# Reading mutations at a nanobody interface with an AbiEii toxin

How can a binder cover nonpolar patches while satisfying the positive and negative charges beside them? That is the problem posed by this site on the nucleotidyl transferase AbiEii toxin, from an Actinomycetes type IV toxin-antitoxin system. The binder is a nanobody (VHH). None of these designs has been made or assayed, and all structures and binding effects are computed.

Target sequence: MDPLHEQAVKIGLAATQRFGFALAGGYAVQAHGFLTRRSEDVDLFTSTGGDFDAAVVAALEAYRQAGLTAETTMVNPGFARLLLTDADGHSVRVEMGVDWRAHPPVTLEIGPVLHPDDTVGNKVAALYSRAEVRDFVDVNAVLRSGRYSADDLTRLAANADPGFDTGMFSVALSALDRIPDQAIAYHGLSESEIDRLRGRFREWDESLSSRERPDGV

Starting nanobody: QVQLQESGGGLVQAGGSLRLSCAASGQTFSIGSMGWFRQAPGKEREFVALIFLSVGITYYADSVQGRFTISRDNAETTVYLQMNSLKPEDTAVYYCAARALIYSDESESRFYWGQGTQVTVSS

The two are predicted to dock like this:
């Protein structure tokens, strides 16, 4: 983990422990052992919104006491984005949010981390919503781990969303056909790893498609 | 919470054109994708068209490819379905759908449906 990002995680979680915050997003995926790549953001989520503003103030104070420049760049009900800058001019975004979770966080060496089911469920939801390259890379790492099947991930996507639509999810998966190999390789995958990634998502998409018998069977 | 409002449905003769609109409003971090589904009487709801708003990638059902075009406005809060060369089999209730991230790009997303707008194509 990038040293500034690790500092942001440890200080942020320590400052907000009493508010129930846990590491989420890409670094939660990494903490569960699915990925080793750097995430662009640090994400800290809680399931209880009653003291959210106080938690943001506590995080800002802790970051500033550690010698970081810390400021909010976006504030909405139950969400805040912080920009942290160190003395060398390196920066990281920290996103703090109130979000639903099915399970209590697990405690790892880094601190409280979102439960693996909630972590991977959020990654499948991001893929479903926008179908970006990083979403495919992250979900592929989950599939490659063998800890979750495609059926498990489909179930996680559907359980918290009564509006889940298999047809729209299949279209999201098929967006991978429009992503060039070079864009995937930028995330550190070899040519053979990209081929396996495409195979996994094609197989998943096929399992979701309406299965009509061919005419003349 | 996201609200979707369709407009532009109606009665049109075969070979004619209609343009449907779907305006998204309400509390959201970002809408990742929007699209159209349709349901004819006695049939299952079927996919028509989809756009991924960030990347601009579009998809169409085979039955409408080359006749229908999905597009968006500059603010990306309204999408359109231009329907050309309409056929009686295009008669259906057309539903707008969206998938939105409610808080951030690492938060849970939700799937939303509009109320539907009737399109009737007479021969």
């Amino acid at each position: 983990m990038d040293p500034l990002h690790e500092q942001a995680v440890k200080i942020g979680l320590a400052a907000t422990q009493r508010f129930g915050f846990a590491l989420a997003g890409g670094y939660a995926v990494q903490a569960h052992g699915f990925l080793t790549r750097r995430s662009e953001d640090v994400d800290l989520f809680t399931s209880t919104g009653g003291d959210f503003d106080a938690a943001v103030v506590a995080a800002l104070e802790a970051y500033r006491q550690a010698g970081l420049t810390a400021e909010t760049t976006m504030v909405n009900p139950g969400f805040a984005r912080l920009l942290l800058t160190d003395a060398d001019g390196h920066s990281v975004r920290v996103e703090m949010g109130v979000d639903w979770r099915a399970h209590p966080p697990v405690t790892l060496e880094i601190g409280p981390v979102l439960h693996p089911d909630d972590t991977v469920g959020n990654k499948v939801a991001a893929l479903y919503s926008r179908a970006e390259v990083r979403d495919f890379v992250d979900v592929n790492a989950v599939l490659r781990s063998g800890r979750y099947s495609a059926d498990d991930l489909t179930r996680l996507a559907a359980n918290a969303d009564p509006g889940f639509d298999t047809g729209m999810f299949s279209v999201a998966l098929s967006a991978l056909d429009r992503i060039p190999d070079q864009a995937i390789a930028y995330h550190g995958l070899s040519e053979s790893e990209i081929d396996r990634l495409r195979g996994r998502f094609r197989e998943w998409d096929e399992s979701l498609s309406s299965r009509e018998r061919p005419d003349g069977v | 919470q996201v609200q979707l409002q369709e407009s532009g449905g109606g009665l049109v003769q075969a070979g004619g054109s209609l343009r449907l609109s779907c305006a998204a409003s309400g509390q959201t971090f970002s809408i990742g994708s929007m699209g159209w589904f349709r349901q004819a009487p006695g049939k299952e709801r079927e996919f028509v068209a989809l756009i991924f708003l960030s990347v601009g990638i579009t998809y169409y059902a085979d039955s409408v490819q080359g006749r229908f075009t999905i597009s968006r406005d500059n603010a990306e809060t309204t999408v359109y379905l231009q329907m050309n060369s309409l056929k009686p089999e295009d008669t259906a209730v057309y539903y707008c759908a969206a998938r939105a991230l409610i808080y951030s790009d690492e938060s849970e997303s939700r799937f939303y449906w509009g109320q539907g707008t009737q399109v009737t194509v007479s021969s």

Numbering is sequential along each chain rather than by an antibody scheme. Every mutation is in the nanobody, and each mutant is built on and compared with the best design so far, initially the starting one.

## p.Phe52Ile

What does isoleucine do in place of this CDR2 phenylalanine?

Prediction: Predicted binding is much weaker. Phe52 lies against the target's Arg130, Ala131, Val171 and Ala172. The mutant cannot be placed reliably, so its contacts are unknown, but a short, branched side chain probably cannot cover the same surface as the ring.

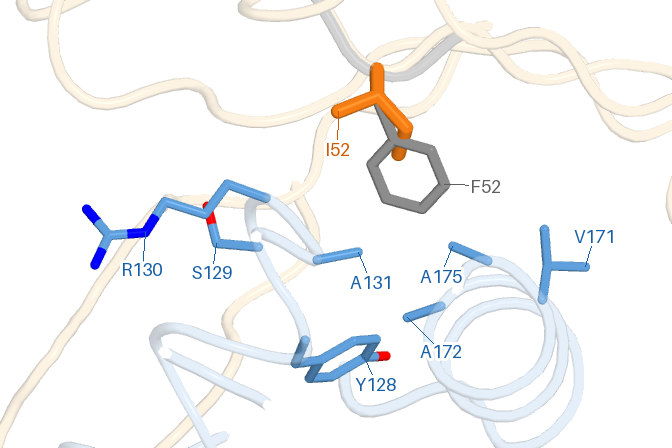
Mutation p.Phe52Ile is overlaid on the earlier pose near Arg130, Val171 and Ala172, with the old side chain gray, the new one orange and target residues blue. The close-ups each come from a single predicted structure, whose polar contacts are dashed; some don't hold up in repeat predictions, and the text doesn't count them.

## p.Arg99Gln

How does glutamine compare with arginine at this CDR3 position?

Prediction: Predicted affinity falls sharply. Arg99 rests on the target's Tyr128 and Ser129 and forms a salt bridge with its Asp161. The mutant's pose is uncertain, but shorter, neutral glutamine cannot make that ion pair, a likely reason for the loss.

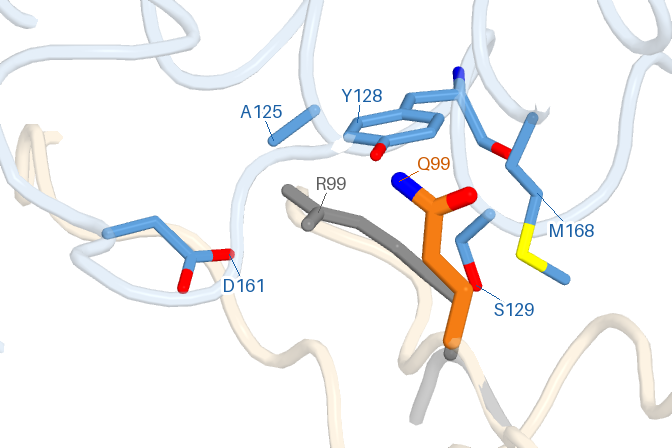
Mutation p.Arg99Gln is overlaid on the earlier pose beside target Tyr128, Ser129 and Asp161.

## p.Phe52Leu

What happens with leucine at position 52?

Prediction: Predicted binding is reduced, though less than with isoleucine, and no dependable pose emerges. Leucine branches farther from the backbone and may mimic phenylalanine more closely, yet hydrophobicity alone seems insufficient against the target's Val171 and Ala172.

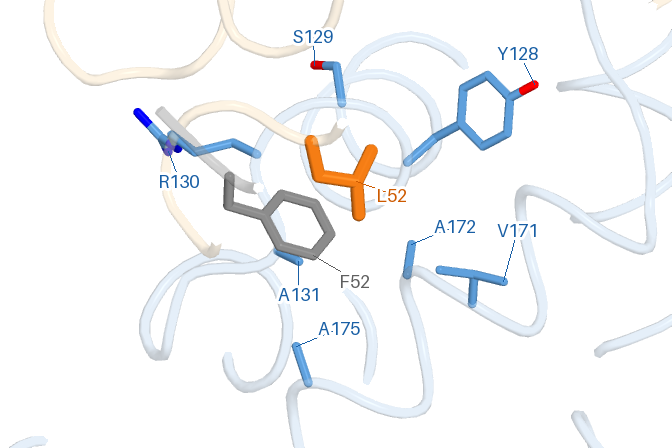
Mutation p.Phe52Leu is shown with target Arg130, Ala131, Val171 and Ala172.

## p.Ala100Glu

What follows when this CDR3 alanine becomes glutamate?

Prediction: The predicted effect is negative. Ala100 only grazes the target's Ser129. The new geometry is unresolved, but a longer, charged side chain may lack room or a partner there.

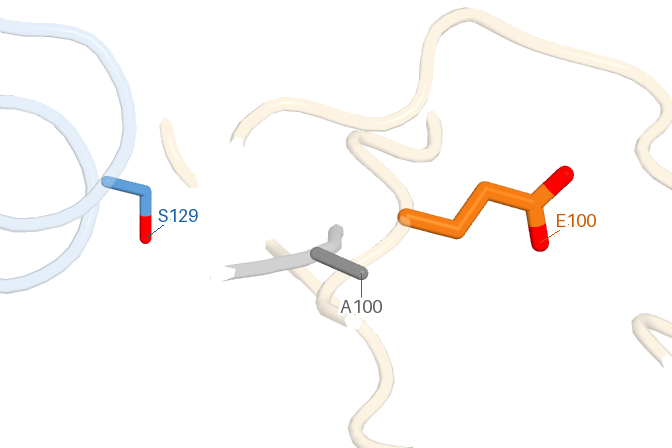
Mutation p.Ala100Glu is shown beside target Ser129.

## p.Gly32Asn

How does asparagine fare in place of this CDR1 glycine?

Prediction: The mutation is predicted to diminish binding. Gly32 lightly touches the target's Ser129 and Arg130. Adding a side chain could crowd them or restrict the nanobody's loop, and the uncertain pose leaves both possibilities open.

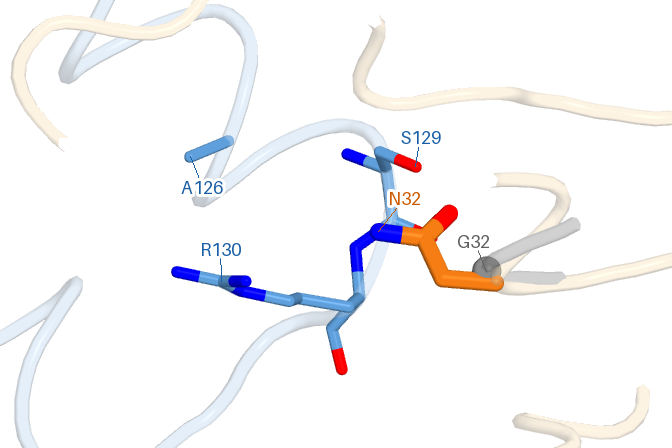
Mutation p.Gly32Asn is overlaid on the earlier pose near target Ala126, Ser129 and Arg130.

## p.Leu101Ile + p.Phe111Arg

What do these CDR3 mutations do together?

Prediction: Predicted binding is weaker, with no reliable placement. Beforehand, Leu101 leans on the target's Arg130 and Phe111 on its Gly163. Trading a ring for a charge is the bigger chemical change, but this mutant cannot separate the two effects.

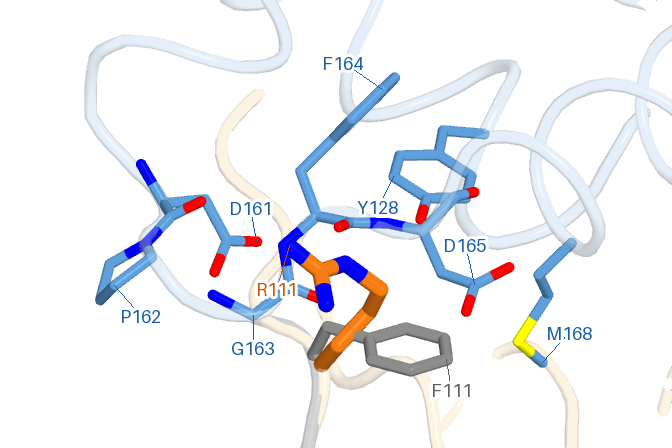
Mutation p.Phe111Arg is overlaid on the earlier pose near target Asp161, Gly163 and Met168.

## p.Phe52Ser

What is the effect of a small, polar residue at position 52?

Prediction: Predicted affinity falls steeply. The pose is in doubt, but serine would presumably leave bare much of the target surface that the ring covers, from Arg130 to Ala172.

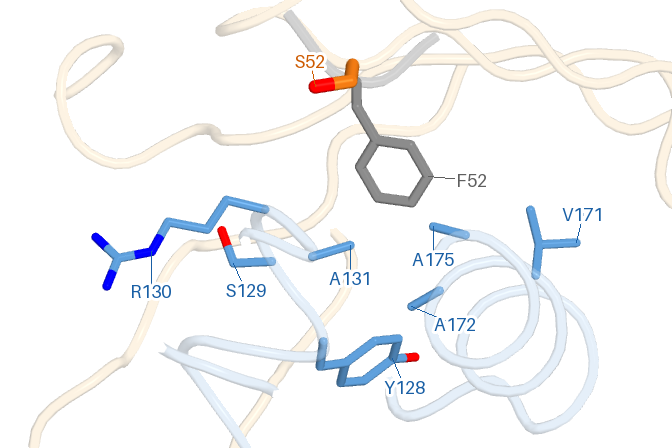
Mutation p.Phe52Ser is overlaid on the earlier pose near target Arg130, Val171 and Ala172.

## p.Phe52Asp + p.Ile57Gln

How does CDR2 respond to an aspartate and a glutamine?

Prediction: The predicted effect is strongly negative. Both replace nonpolar residues: Phe52 on its usual patch, and Ile57 against the target's Arg178. Lost packing is plausible, but without a trustworthy pose or separate mutants, neither change can yet be blamed.

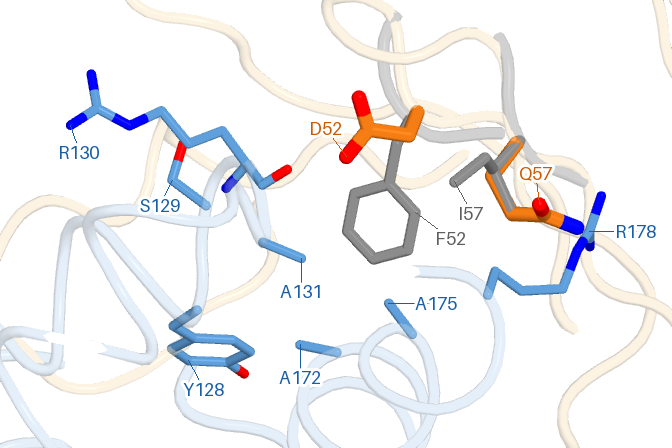
Mutations p.Phe52Asp + p.Ile57Gln are overlaid on the earlier pose near target Arg130, Ala172 and Arg178.

## p.Phe52Asp

What does the aspartate do alone?

Prediction: Predicted binding is again greatly reduced, and the pose unsettled. This mutation suffices for a large loss, leaving the effect of p.Ile57Gln unknown. Although the target's Arg130 is nearby, an opposite charge apparently cannot replace the ring's packing.

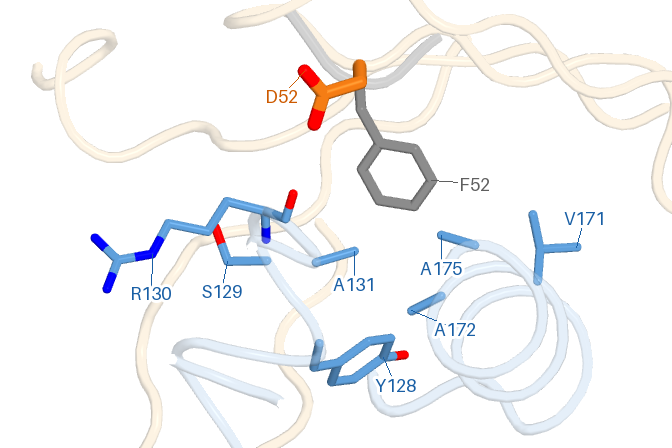
Mutation p.Phe52Asp is overlaid on the earlier pose near target Arg130, Val171 and Ala172.

## p.Phe29Ile + p.Ser54Arg

What comes of pairing isoleucine in CDR1 with arginine in CDR2?

Prediction: Predicted affinity falls. Phe29 just brushes the target's Arg81, while Ser54 hydrogen-bonds to its Glu132. Arginine could in principle pair with that glutamate, but no credible pose shows this, and the loss may come from either mutation.

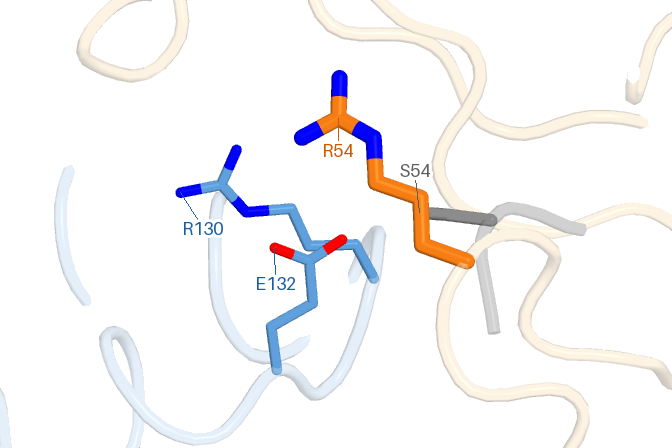
Mutation p.Ser54Arg is shown with target Arg130 and Glu132.

## p.Tyr59Val

What changes when valine replaces this CDR2 tyrosine?

Prediction: Predicted binding is essentially unchanged. Both residues pack against the target's Val171, suggesting that a small nonpolar group suffices here. Elsewhere, the nanobody's Glu106 gains a salt bridge to target Arg37 but nears the like-charged Asp138, while Phe52 loses target Ala131 and Phe111 loses target Gly163. The mutation is not kept.

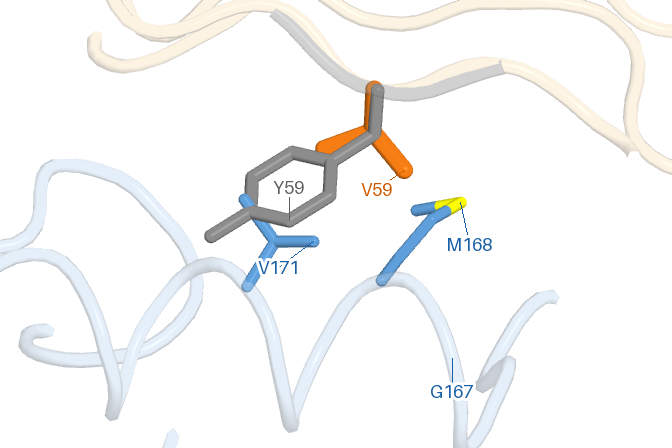
Mutation p.Tyr59Val is shown near target Met168 and Val171, with the old binder overlaid on the new pose.

## p.Phe52Ile + p.Leu101Asp

How does isoleucine at 52 behave alongside aspartate in CDR3?

Prediction: Predicted binding is far weaker, without a clear pose. Both original residues touch the target's Arg130. Since p.Phe52Ile alone causes a large loss, all this shows about Asp101 is that it offers no rescue.

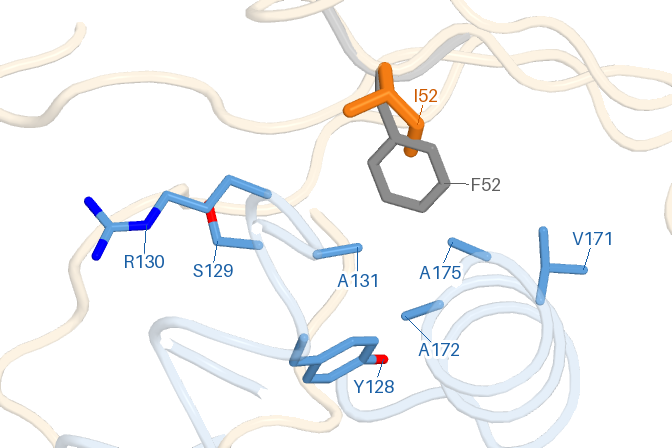
Mutation p.Phe52Ile is overlaid on the earlier pose near target Arg130, Ala131 and Val171.

## p.Phe29His + p.Gly32Phe

What results from these two CDR1 mutations?

Prediction: The pair is predicted to diminish binding greatly. Both original residues touch the target only lightly. A ring at 32 could crowd the target's Ser129 and Arg130, consistent with the asparagine result, but the pose is unreliable and His29 may contribute.

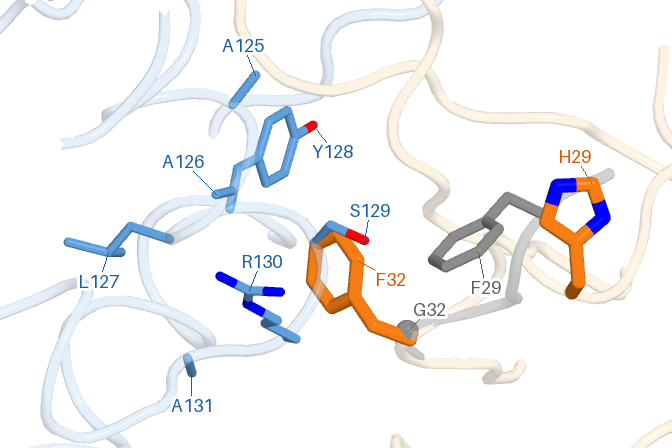
Mutations p.Phe29His + p.Gly32Phe are overlaid on the earlier pose near target Ala126, Ser129 and Arg130.

## p.Ile102Arg + p.Ser104Arg

What do two added arginines do in CDR3?

Prediction: Predicted binding is much stronger, and this mutant becomes the best design so far. Ile102 has no consistent contact, and Ser104 only skims the target's Phe45 and Glu95. Now Arg102 forms salt bridges with target Asp43 and Glu95 and lies on Phe45. Arg104 rests on target Trp100 and hydrogen-bonds to the backbone of Ala160. Long, positive side chains seem to suit this acidic, aromatic region, though neither can be credited alone.

The pose also shifts. The nanobody's Phe29 meets target Asn76 and Phe79, and Val55 meets target Glu132. Meanwhile, Phe52 leaves target Val171, and Asp105 loses its salt bridges to target Arg130 and Arg134.

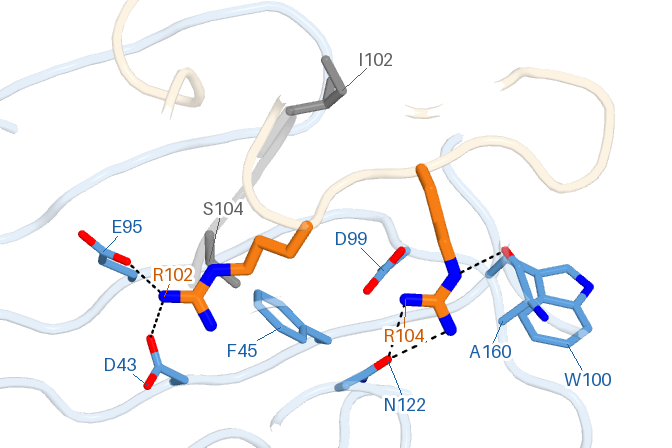
Mutations p.Ile102Arg + p.Ser104Arg are shown with target Asp43, Phe45, Glu95, Trp100 and Ala160, with the old binder overlaid on the new pose.

## p.Phe52Trp + p.Glu108Leu

With both arginines in place, how do tryptophan in CDR2 and leucine in CDR3 fare?

Prediction: Predicted affinity falls markedly. Trp52 hydrogen-bonds to the backbone of target Tyr128 and reaches Met168 and Val171, giving up Ser129 and Ala131. Glu108 only grazes target Pro162, and Leu108 finds no lasting partner. The nanobody shifts, separating Phe29 from target Asn76 and Val55 from target Glu132, and breaking Thr58's backbone hydrogen bond to target Arg178. The larger ring may displace CDR2, but Leu108 could share responsibility.

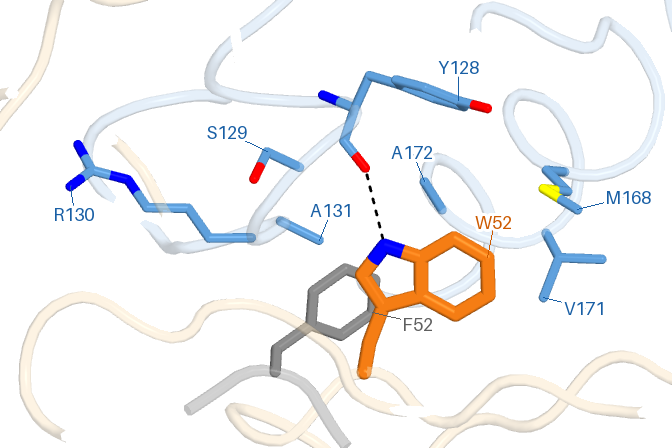
Mutation p.Phe52Trp is shown with target Tyr128, Arg130, Met168, Val171 and Ala172.

## p.Phe52Arg

What does arginine do at position 52?

Prediction: The predicted effect is heavily negative. Phe52 in this design contacts the target's Ser129, Arg130, Ala131 and Ala172. The mutant's placement is doubtful, but arginine would probably fit this patch poorly and bring a like charge near Arg130.

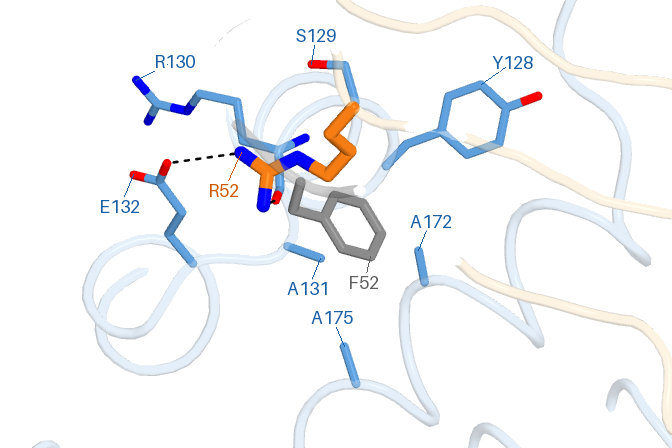
Mutation p.Phe52Arg is shown with target Ser129, Arg130, Ala131 and Ala172.

## p.Phe111Trp

How does tryptophan compare with this CDR3 phenylalanine?

Prediction: The mutation is predicted to boost binding and joins the arginines in the best design so far. Phe111 now makes only glancing contact with the target's Tyr128 and Gly163. Trp111 packs on Gly163 and Met168 and hydrogen-bonds to the Gly163 backbone, so its broader ring and indole NH probably both help. Phe52 regains target Val171, while Arg102 loses its salt bridge to target Glu95.

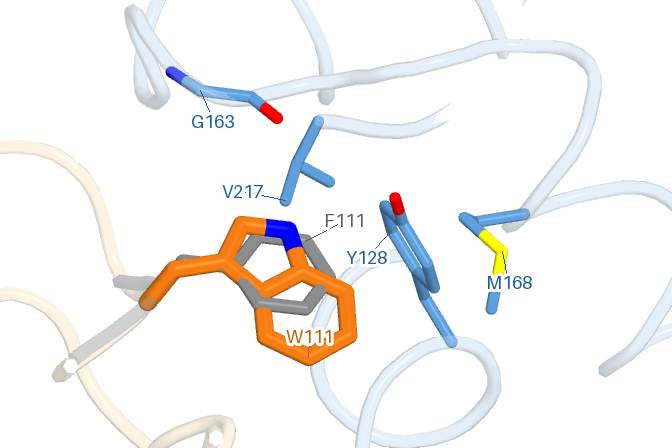
Mutation p.Phe111Trp is shown with target Tyr128, Gly163 and Met168.

## p.Leu101Ile

What does this CDR3 isoleucine do by itself?

Prediction: Predicted binding is about the same, so leucine stays. Ile101 keeps the contact with target Arg130 and adds Ala126, to no evident benefit. This points toward p.Phe111Arg as the cause of the earlier paired loss, although the background design differs.

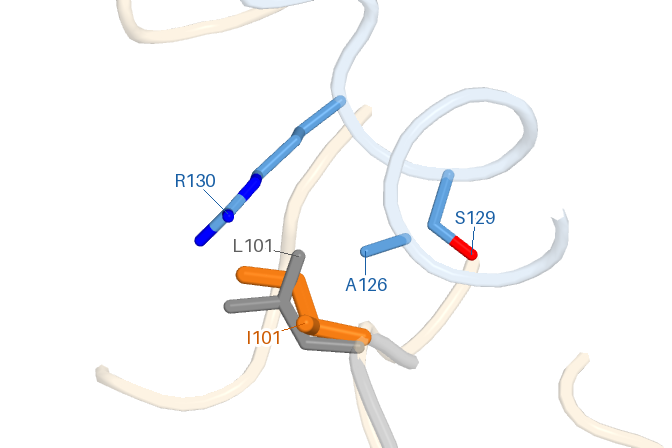
Mutation p.Leu101Ile is shown with target Ala126, Ser129 and Arg130.

## The resulting design

The best design overall carries p.Ile102Arg + p.Ser104Arg + p.Phe111Trp. Its predicted binding is much stronger than that of the starting nanobody, and its interface is modelled with confidence.

Final nanobody: QVQLQESGGGLVQAGGSLRLSCAASGQTFSIGSMGWFRQAPGKEREFVALIFLSVGITYYADSVQGRFTISRDNAETTVYLQMNSLKPEDTAVYYCAARALRYRDESESRWYWGQGTQVTVSS

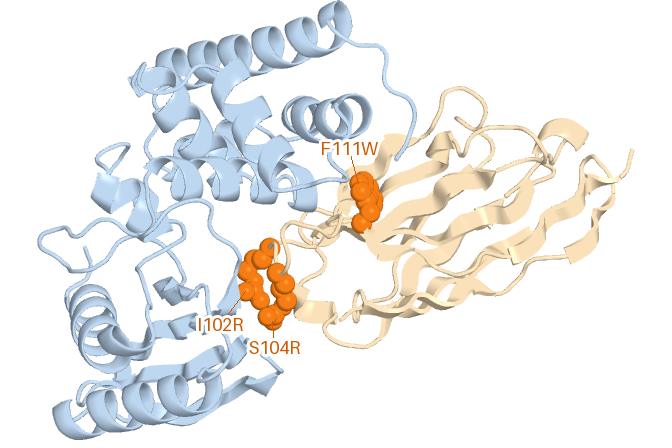
The final complex shows the target in pale blue and the nanobody in pale orange, with side chains that differ from the start as orange spheres.

## What this target wants from a binder

The predictions favor phenylalanine at nanobody position 52, spanning the target's Ser129 to Ala131 and its helical Val171, Ala172 and Ala175. They also favor arginine at 99, paired with target Asp161, and tryptophan at 111, against target Gly163 and Met168.

Arginines at 102 and 104 are favored as a pair, though the reason is less certain. In the final model, Arg102 packs on target Phe45 and Phe79, while its salt bridges and the contacts of Arg104 no longer feature.

Around these positions, the nanobody's Ser33 and Ser54 hydrogen-bond to target Ser129 and Glu132 respectively, and its framework Phe37 and Phe47 cover target Met168. Position 59 tolerates valine in the starting design, and 101 accepts either leucine or isoleucine in the final one.

The predictions argue against replacing Phe52 with aliphatic, polar or charged residues, removing the charge at 99, or enlarging Gly32 or Ala100, whose light contacts with target Ser129 may leave little spare room.